User: The target is a DUF1918 domain-containing protein. Where does this antibody Fv sit on it?

Target: MSTRQRNAPAYRPHVGELVLDRRTGRTGIYMDTIGGEHYLRPEGGGREWAAEPHHVAPAPETRDSAD

Starting Fv: VH: QVQLVQSGAEVKKPGSSVKVSCKASGGSFSRSYISWVRQAPGQGLEWMGWITPSVDLTNYAQKFQGRVIITADESSNTAYMELNSLKSEDTAVYYCAKSFLVRSRRTRIVTLSPLYIWGQGTMVTVSS VL: DIVLTQTPLSLPVSLGDQASISCRSSQSLLDRNGDSDLHWYLQKPGQSPKLLIYKASNRASGVPDRFSGSGSGTDFTLKISRVEAEDLGVYFCSQNRLFPTYTFGAGTKLELK

Structure prediction before any mutation:
């Protein structure tokens, strides 16, 4: 049961932002929105995938590594 | 300063359910990963699953799929683990534990941290 | 399904001894960063586990330098150069290489002879 289904403001990522695709549980870099879909790139590069905007959320707490 | 405080010990009958709470203080709750890990008396540690409260995303260990429900209440910074259809072999100490994402400065690749902060544990005893 | 095998399961020692605990993984734990996602915990009697070593060889904050971790890929070792009474308890290795799961070894009980 999720309380996040209320009238919260729509999340709009910025290009280059780390985001979470809640459908798959994977993180990615927001690149663009095309045809109503957000396009996400894997960290370190690779094939982008499309996600519905309501499945895209800010990444959970992320800390930079020491090295 | 980051702490996870769990609800008190419980005694349950076989066939019933238990719901253990885990309240976070001194740090981020909504954007963290909260895991549940159990330990039967004299036994090792067994990861049960986690929740990411901000997006209500869960993942369950295959052994517990269908019997465990992990939820969160962001307004109280509290995660819950419910285990159904209890059996005597479910007698254990249940821990919550916290992790976060780590981004490599070198590669930018994101990985999940180890479980670095643990609650004090909740003893659940299942007996007739 | 990554299986971690710890040896020994019980390690009797005298205070001041060197202790060595092995953890072997059924699959490589090297991640995309080249780190081994193998961690060590100490659980003292009556307490919750505490992180001791992360990513094979890094001591967590406050962990004395008599603890050291080594190994890469599949074979890992935790060493205690001089066992103290406060080091007694059960040591677990753990992995989280295959996001989003964690698994644990069966544990090694470090106890007095």
């Amino acid at each position: 049961m999720s309380t996040r289904q209320r009238n919260a403001p729509a999340y709009r990522p910025h290009v280059g932002e780390l985001v979470l695709d809640r459908r798959t549980g994977r993180t990615g870099i927001y690149m663009d929105t095309i045809g109503g879909e957000h396009y996400l790139r894997p960290e370190g590069g690779g094939r982008e995938w499309a996600a519905e905007p309501h499945h895209v959320a800010p990444a959970p707490e992320t800390r930079d590594s020491a090295d | 300063q980051v702490q996870l405080v769990q609800s008190g010990a419980e005694v349950k009958k076989p066939g019933s359910s238990v719901k253990v709470s885990c309240k976070a203080s001194g740090g981020s709750f909504s954007r963290s990963y909260i895991s549940w890990v159990r330990q039967a008396p004299g036994q090792g540690l067994e990861w049960m699953g986690w929740i990411t409260p901000s997006v209500d995303l869960t993942n369950y260990a295959q052994k517990f799929q269908g019997r465990v429900i992990i939820t969160a209440d962001e307004s109280s910074n509290t995660a819950y683990m419910e285990l159904n259809s209890l059996k005597s072999e479910d007698t254990a100490v249940y821990y919550c534990a916290k992790s976060f994402l780590v981004r490599s400065r070198r590669t930018r690749i994101v990985t999940l941290s180890p479980l670095y902060i643990w609650g004090q544990g909740t003893m659940v005893t299942v007996s007739s | 399904d990554i299986v971690l095998t710890q040896t020994p399961l019980s390690l009797p020692v005298s205070l001041g001894d060197q202790a060595s605990i092995s953890c072997r993984s059924s699959q490589s734990l090297l991640d995309r960063n080249g780190d081994s996602d193998l961690h060590w915990y100490l659980q003292k009697p009556g307490q919750s586990p505490k992180l001791l070593i992360y990513k094979a060889s890094n001591r967590a904050s406050g962990v004395p330098d008599r603890f050291s971790g080594s190994g890469s890929g599949t074979d890992f070792t935790l060493k205690i150069s001089r066992v103290e009474a406060e080091d007694l308890g059960v040591y677990f290795c753990s992995q989280n290489r295959l996001f989003p799961t964690y698994t644990f070894g069966a544990g090694t009980k470090l106890e007095l002879k």

Expert: It lies along the target's C-terminal stretch and touches nearby strands and loops. Structures and outcomes here are computed, not measured, with each effect drawn from comparing predicted interfaces. HC and LC mark the antibody's heavy and light chains, each numbered sequentially; unprefixed residues are the target's.

User: Should HC Leu57Tyr be expected to bind worse than the starting design?

Expert: No, it is predicted to bind better, and becomes the parent sequence for further edits. In CDR-H2, the leucine touches only Leu20. The larger tyrosine also reaches Arg22 and Gly25, which probably explains the gain. HC Ser32 picks up a hydrogen bond to Glu61, while HC Val55 stops packing against Arg22.

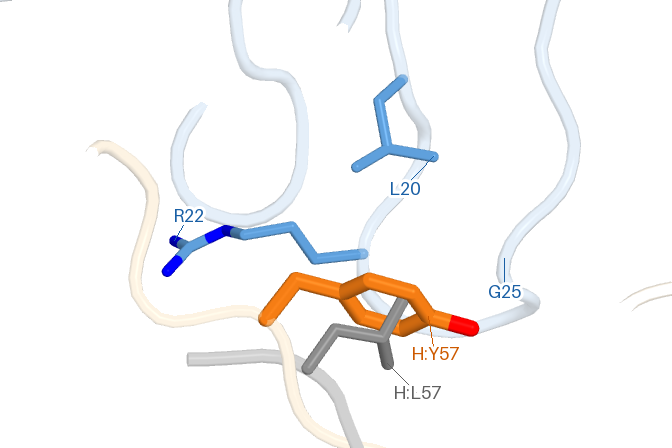
HC Leu57Tyr, with the old side chain gray, the new one orange, and target Leu20, Arg22 and Gly25 blue. Each close-up shows one of several predicted models, with close polar atoms joined by dashes; some don't hold up in repeat predictions, and the text doesn't count them.

User: Is HC Ser28Arg/Phe100Glu a weaker or stronger predicted partner?

Expert: Far weaker, the prediction suggests. HC Ser28 in CDR-H1 only grazes Glu61, whereas HC Phe100 in CDR-H3 rests against Glu61 and Arg63. The mutant cannot be placed reliably. Trading a ring for a negative charge beside Glu61 may be responsible, but neither edit is isolated.

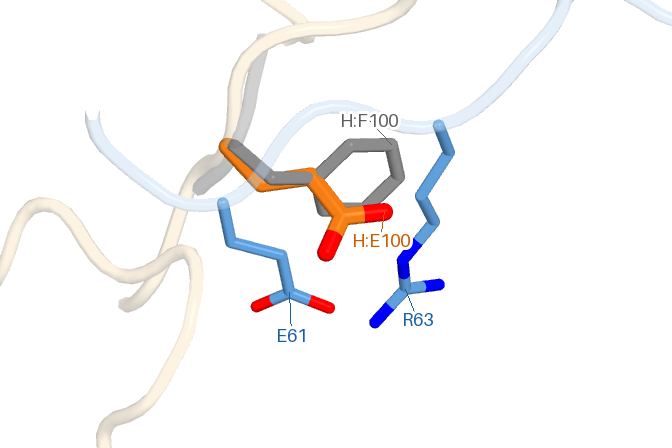
HC Phe100Glu, overlaid on the parent's pose, with target Glu61 and Arg63.

User: Does HC Tyr33Ile/Tyr116Ser raise predicted affinity?

Expert: No, predicted affinity falls. HC Ile33 in CDR-H1 still meets Pro60, but HC Ser116 in CDR-H3 lacks the tyrosine's hydrogen bond to Arg63. Hydrogen bonds from HC Ser32 to Glu61 and HC Val55 to Arg22 also disappear, although HC Lys98 gains a salt bridge with Glu61. Either edit could be the cause.

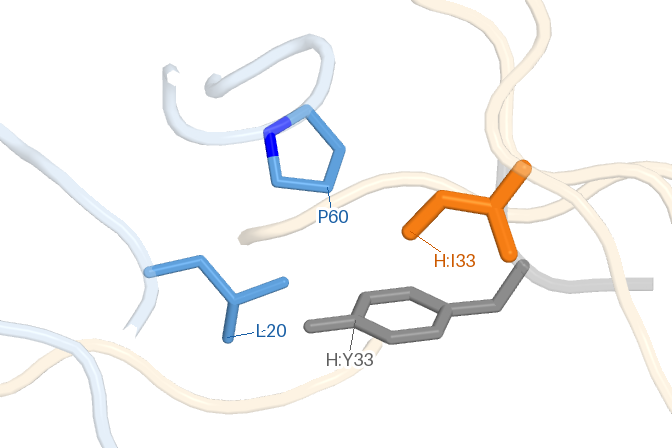
HC Tyr33Ile with target Leu20 and Pro60.

User: Characterise the outcome of HC Ile109Lys.

Expert: Impaired binding is predicted. Both side chains touch Gly44 from CDR-H3. LC Arg32 exchanges its hydrogen bond to the Glu43 backbone for a salt bridge with that residue, and HC Ser32 loses its bond to Glu61. The added charge may unsettle its surroundings.

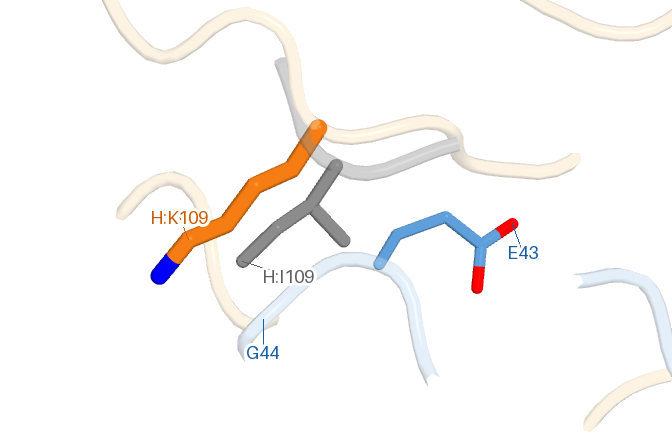
HC Ile109Lys with target Glu43 and Gly44.

User: Should we expect HC Phe100Tyr/Leu101Tyr to bind worse than the parent sequence?

Expert: Yes, far worse in the prediction, with no dependable placement. In the parent sequence, HC Phe100 contacts Glu61 and Arg63, while HC Leu101 nestles against Pro60 and Thr62 and pairs its backbone with Glu61 and Arg63. Such close pairing may leave little room for larger, more polar side chains.

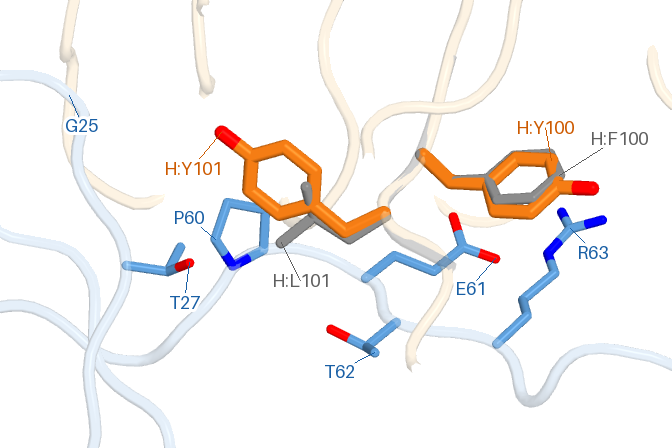
HC Phe100Tyr/Leu101Tyr, overlaid on the parent's pose, with target Gly25, Thr27 and Pro60 through Arg63.

User: Is HC Phe29Ile/Val110Ile modelled as a weaker or stronger partner?

Expert: Stronger, as modelled, so both edits enter the parent sequence. HC position 29 makes no lasting target contact either way. HC Ile110 in CDR-H3 touches Leu18 and Glu43 as valine does, perhaps filling the space better. HC Arg103 now meets Thr62, and LC Arg32 hydrogen-bonds to the Gly45 backbone. The credit cannot be divided between the edits.

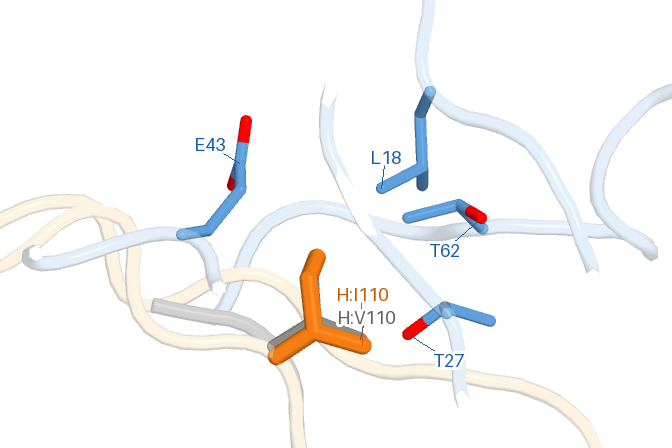
HC Val110Ile with target Leu18, Thr27, Glu43 and Thr62.

User: Is HC Tyr57Leu a predicted gain in affinity?

Expert: No, this reversal reduces computed affinity. Leucine only brushes Leu20, Arg22 and Gly25, which tyrosine covers, and hydrogen bonds from HC Ser32 and LC Arg32 vanish. This supports the idea that the patch suits a broad ring.

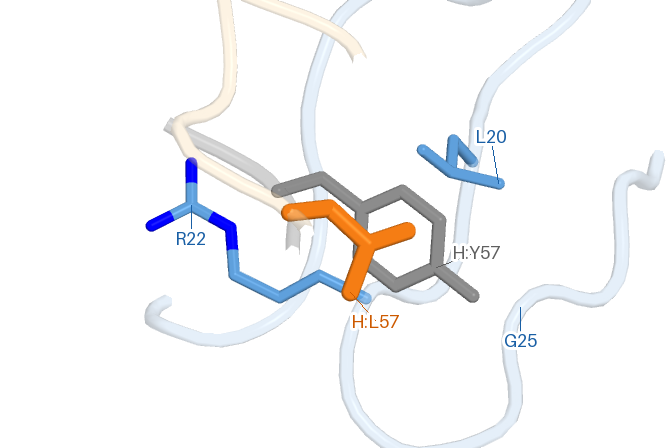
HC Tyr57Leu with target Leu20, Arg22 and Gly25.

User: Characterise HC Ile109Lys in the current parent sequence.

Expert: Predicted binding is again impaired. Isoleucine skims Glu43 and Gly44; lysine settles against Gly44, but LC Arg32 loses its bond to Gly45. In both backgrounds, lysine seems to disturb how that arginine meets this target loop.

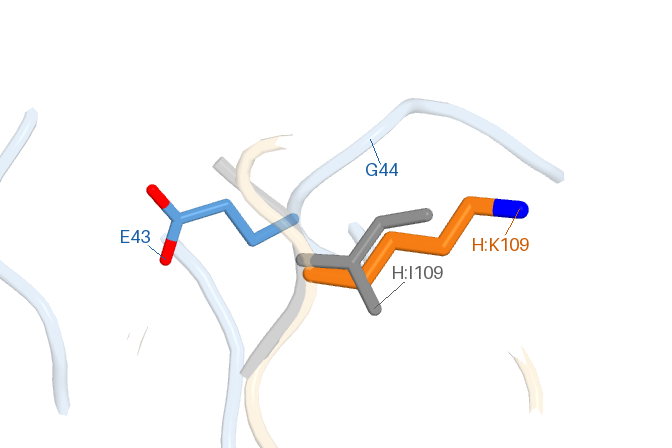
HC Ile109Lys beside target Glu43 and Gly44.

User: Is HC Arg103Ser/Ser104Gly expected to bind worse?

Expert: Yes, it is expected to bind much worse. In CDR-H3, HC Arg103 forms a salt bridge with Glu43, touches Thr62 and pairs its backbone with Arg63 and Ser65; HC Ser104 hardly reaches Ser65. The mutant's position is uncertain. Lost charge and glycine's flexibility could both contribute.

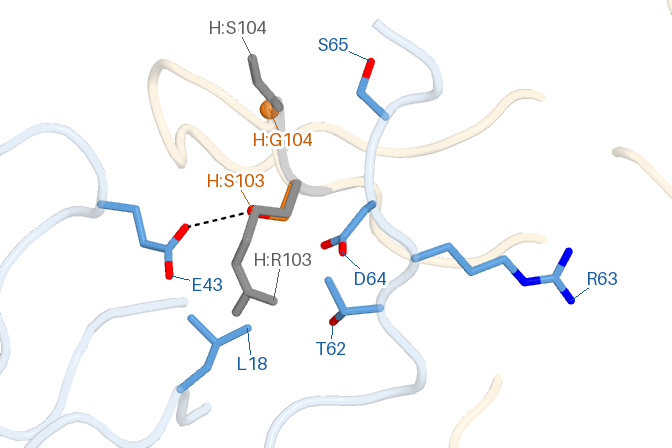
HC Arg103Ser/Ser104Gly with target Leu18, Glu43 and Thr62 through Ser65.

User: Does HC Leu101Lys make a weaker or stronger predicted partner?

Expert: A far weaker one is predicted, and no trustworthy arrangement emerges. Leucine lies against Pro60 and Thr62, where a charged side chain would probably pay heavily for shedding water.

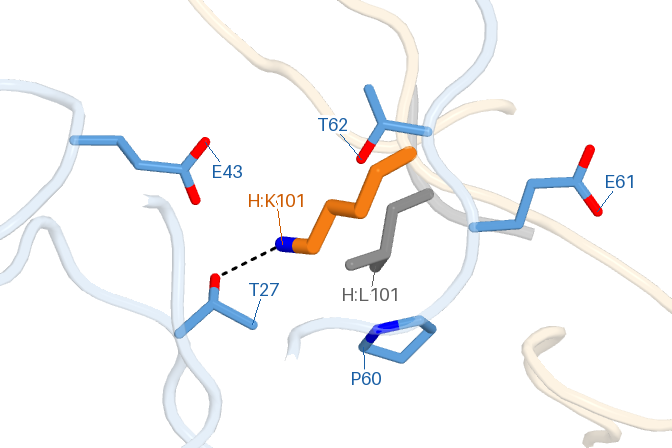
HC Leu101Lys with target Thr27, Glu43 and Pro60 through Thr62.

User: Does HC Val102Arg/Arg105Tyr increase computed affinity?

Expert: No, computed affinity drops sharply. Both CDR-H3 positions still touch Ser65. HC Tyr105 also keeps Asp64 and adds Ala66, though its hydrogen bonding to Ser65 is now only between backbones. HC Arg103 even gains a salt bridge with Asp64. These contacts do not explain so large a loss.

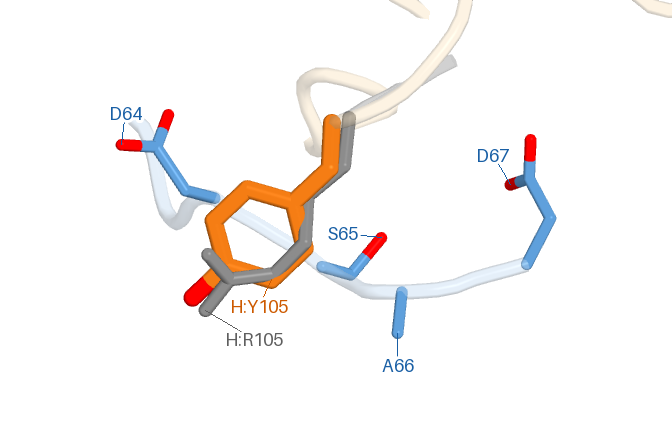
HC Arg105Tyr with target Asp64 through Asp67.

User: Describe the outcome of HC Ile109Lys/Ile110Val.

Expert: Modelled binding is impaired. HC Lys109 leans on Gly44, while HC Val110 keeps Leu18 but loses Glu43. LC Arg32 gives up its bonds to the Glu43 and Gly45 backbones. This resembles the lysine edit alone, so the valine's share is unclear.

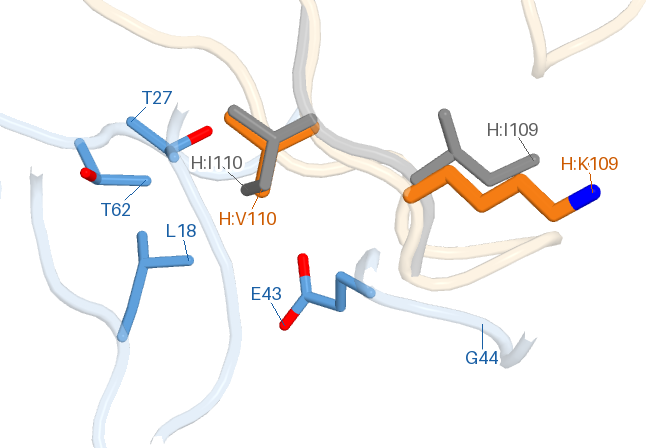
HC Ile109Lys/Ile110Val with target Leu18, Thr27, Glu43, Gly44 and Thr62.

User: In deciding what to keep, should we expect HC Thr52Ile/Tyr116Ser to bind worse?

Expert: No, it is predicted to bind better, and both edits join the parent sequence. HC Ile52 in CDR-H2 retains threonine's contact with Pro60, and its nonpolar side chain plausibly suits that ring better. HC Ser116 again forfeits the Arg63 hydrogen bond, which therefore looks dispensable here. Neither edit is tested alone.

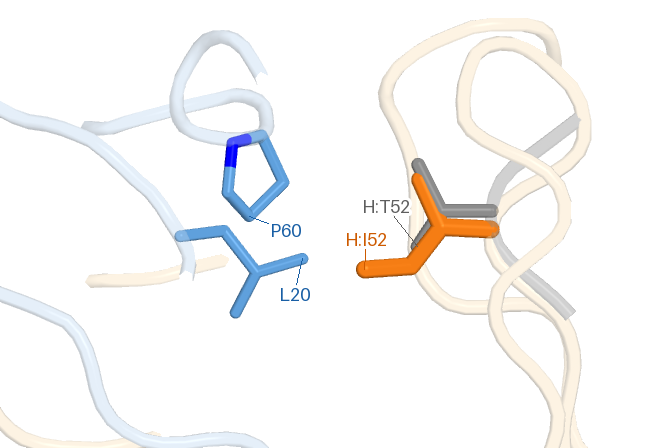
HC Thr52Ile with target Leu20 and Pro60.

User: Is HC Tyr33Pro a weaker or stronger partner in the predictions?

Expert: Much weaker, by prediction, with no convincing fit to the target. Proline removes the aromatic ring that rests on Pro60 and restricts the backbone, possibly distorting CDR-H1.

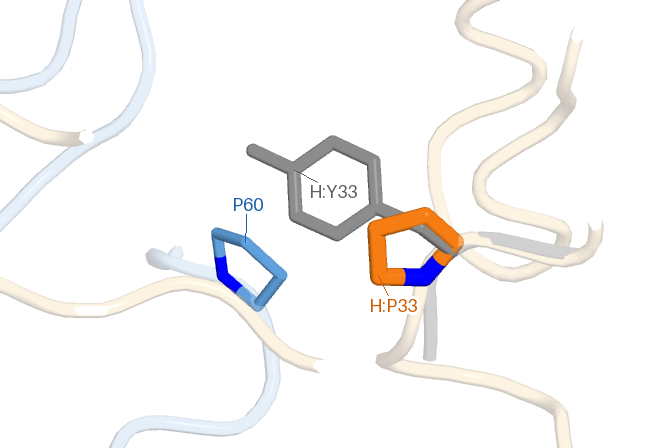
HC Tyr33Pro, overlaid on the parent's pose, with target Pro60.

User: Does HC Leu101Asn improve predicted affinity?

Expert: No, predicted affinity falls greatly. Asparagine preserves the backbone pairing with Glu61 and Arg63 and the Thr62 contact, but loses Pro60; LC Arg32 also releases Gly45. Backbone pairing apparently needs nonpolar packing alongside it.

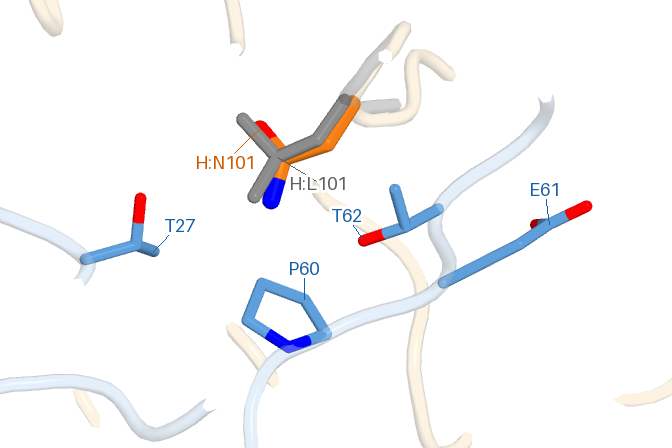
HC Leu101Asn with target Thr27 and Pro60 through Thr62.

User: Which design is best overall?

Expert: The one carrying HC Phe29Ile/Thr52Ile/Leu57Tyr/Val110Ile/Tyr116Ser. It is predicted to bind far better than the starting design, with moderate confidence in its interface.

Final Fv: VH: QVQLVQSGAEVKKPGSSVKVSCKASGGSISRSYISWVRQAPGQGLEWMGWIIPSVDYTNYAQKFQGRVIITADESSNTAYMELNSLKSEDTAVYYCAKSFLVRSRRTRIITLSPLSIWGQGTMVTVSS VL: DIVLTQTPLSLPVSLGDQASISCRSSQSLLDRNGDSDLHWYLQKPGQSPKLLIYKASNRASGVPDRFSGSGSGTDFTLKISRVEAEDLGVYFCSQNRLFPTYTFGAGTKLELK

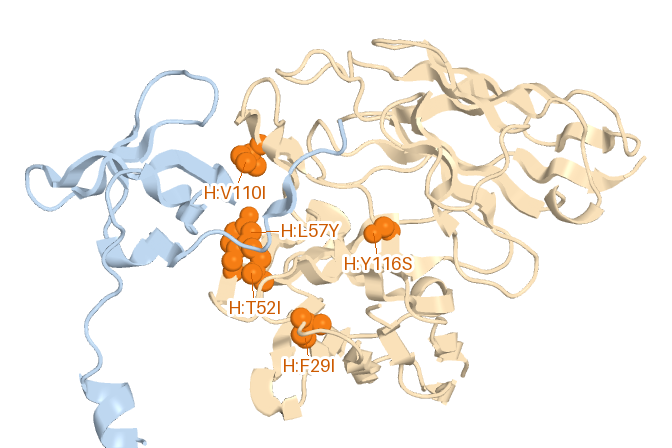
The final complex, with the target pale blue, the binder pale orange and side chains that differ from the start as orange spheres.

User: What does this target want from a binder?

Expert: The predictions favor a CDR-H3 whose backbone pairs with Glu61, Arg63 and Ser65. HC Leu101 appears to need a moderately sized nonpolar side chain, accompanied by aromatic HC Phe100, small HC Val102, and HC Arg103 and HC Arg105 near acidic target residues. Around Pro60, they favor HC Tyr33 and HC Ile52; over Leu20, Arg22 and Gly25, the ring of HC Tyr57. HC Ile110 covers Leu18 and Glu43, while LC Arg32 hydrogen-bonds to that loop's backbone.

They disfavor lysine or asparagine at HC 101, lysine at HC 109 and proline at HC 33. The preferences at HC 52, 100, 102, 103, 105 and 110 are less certain, because they rest on paired edits.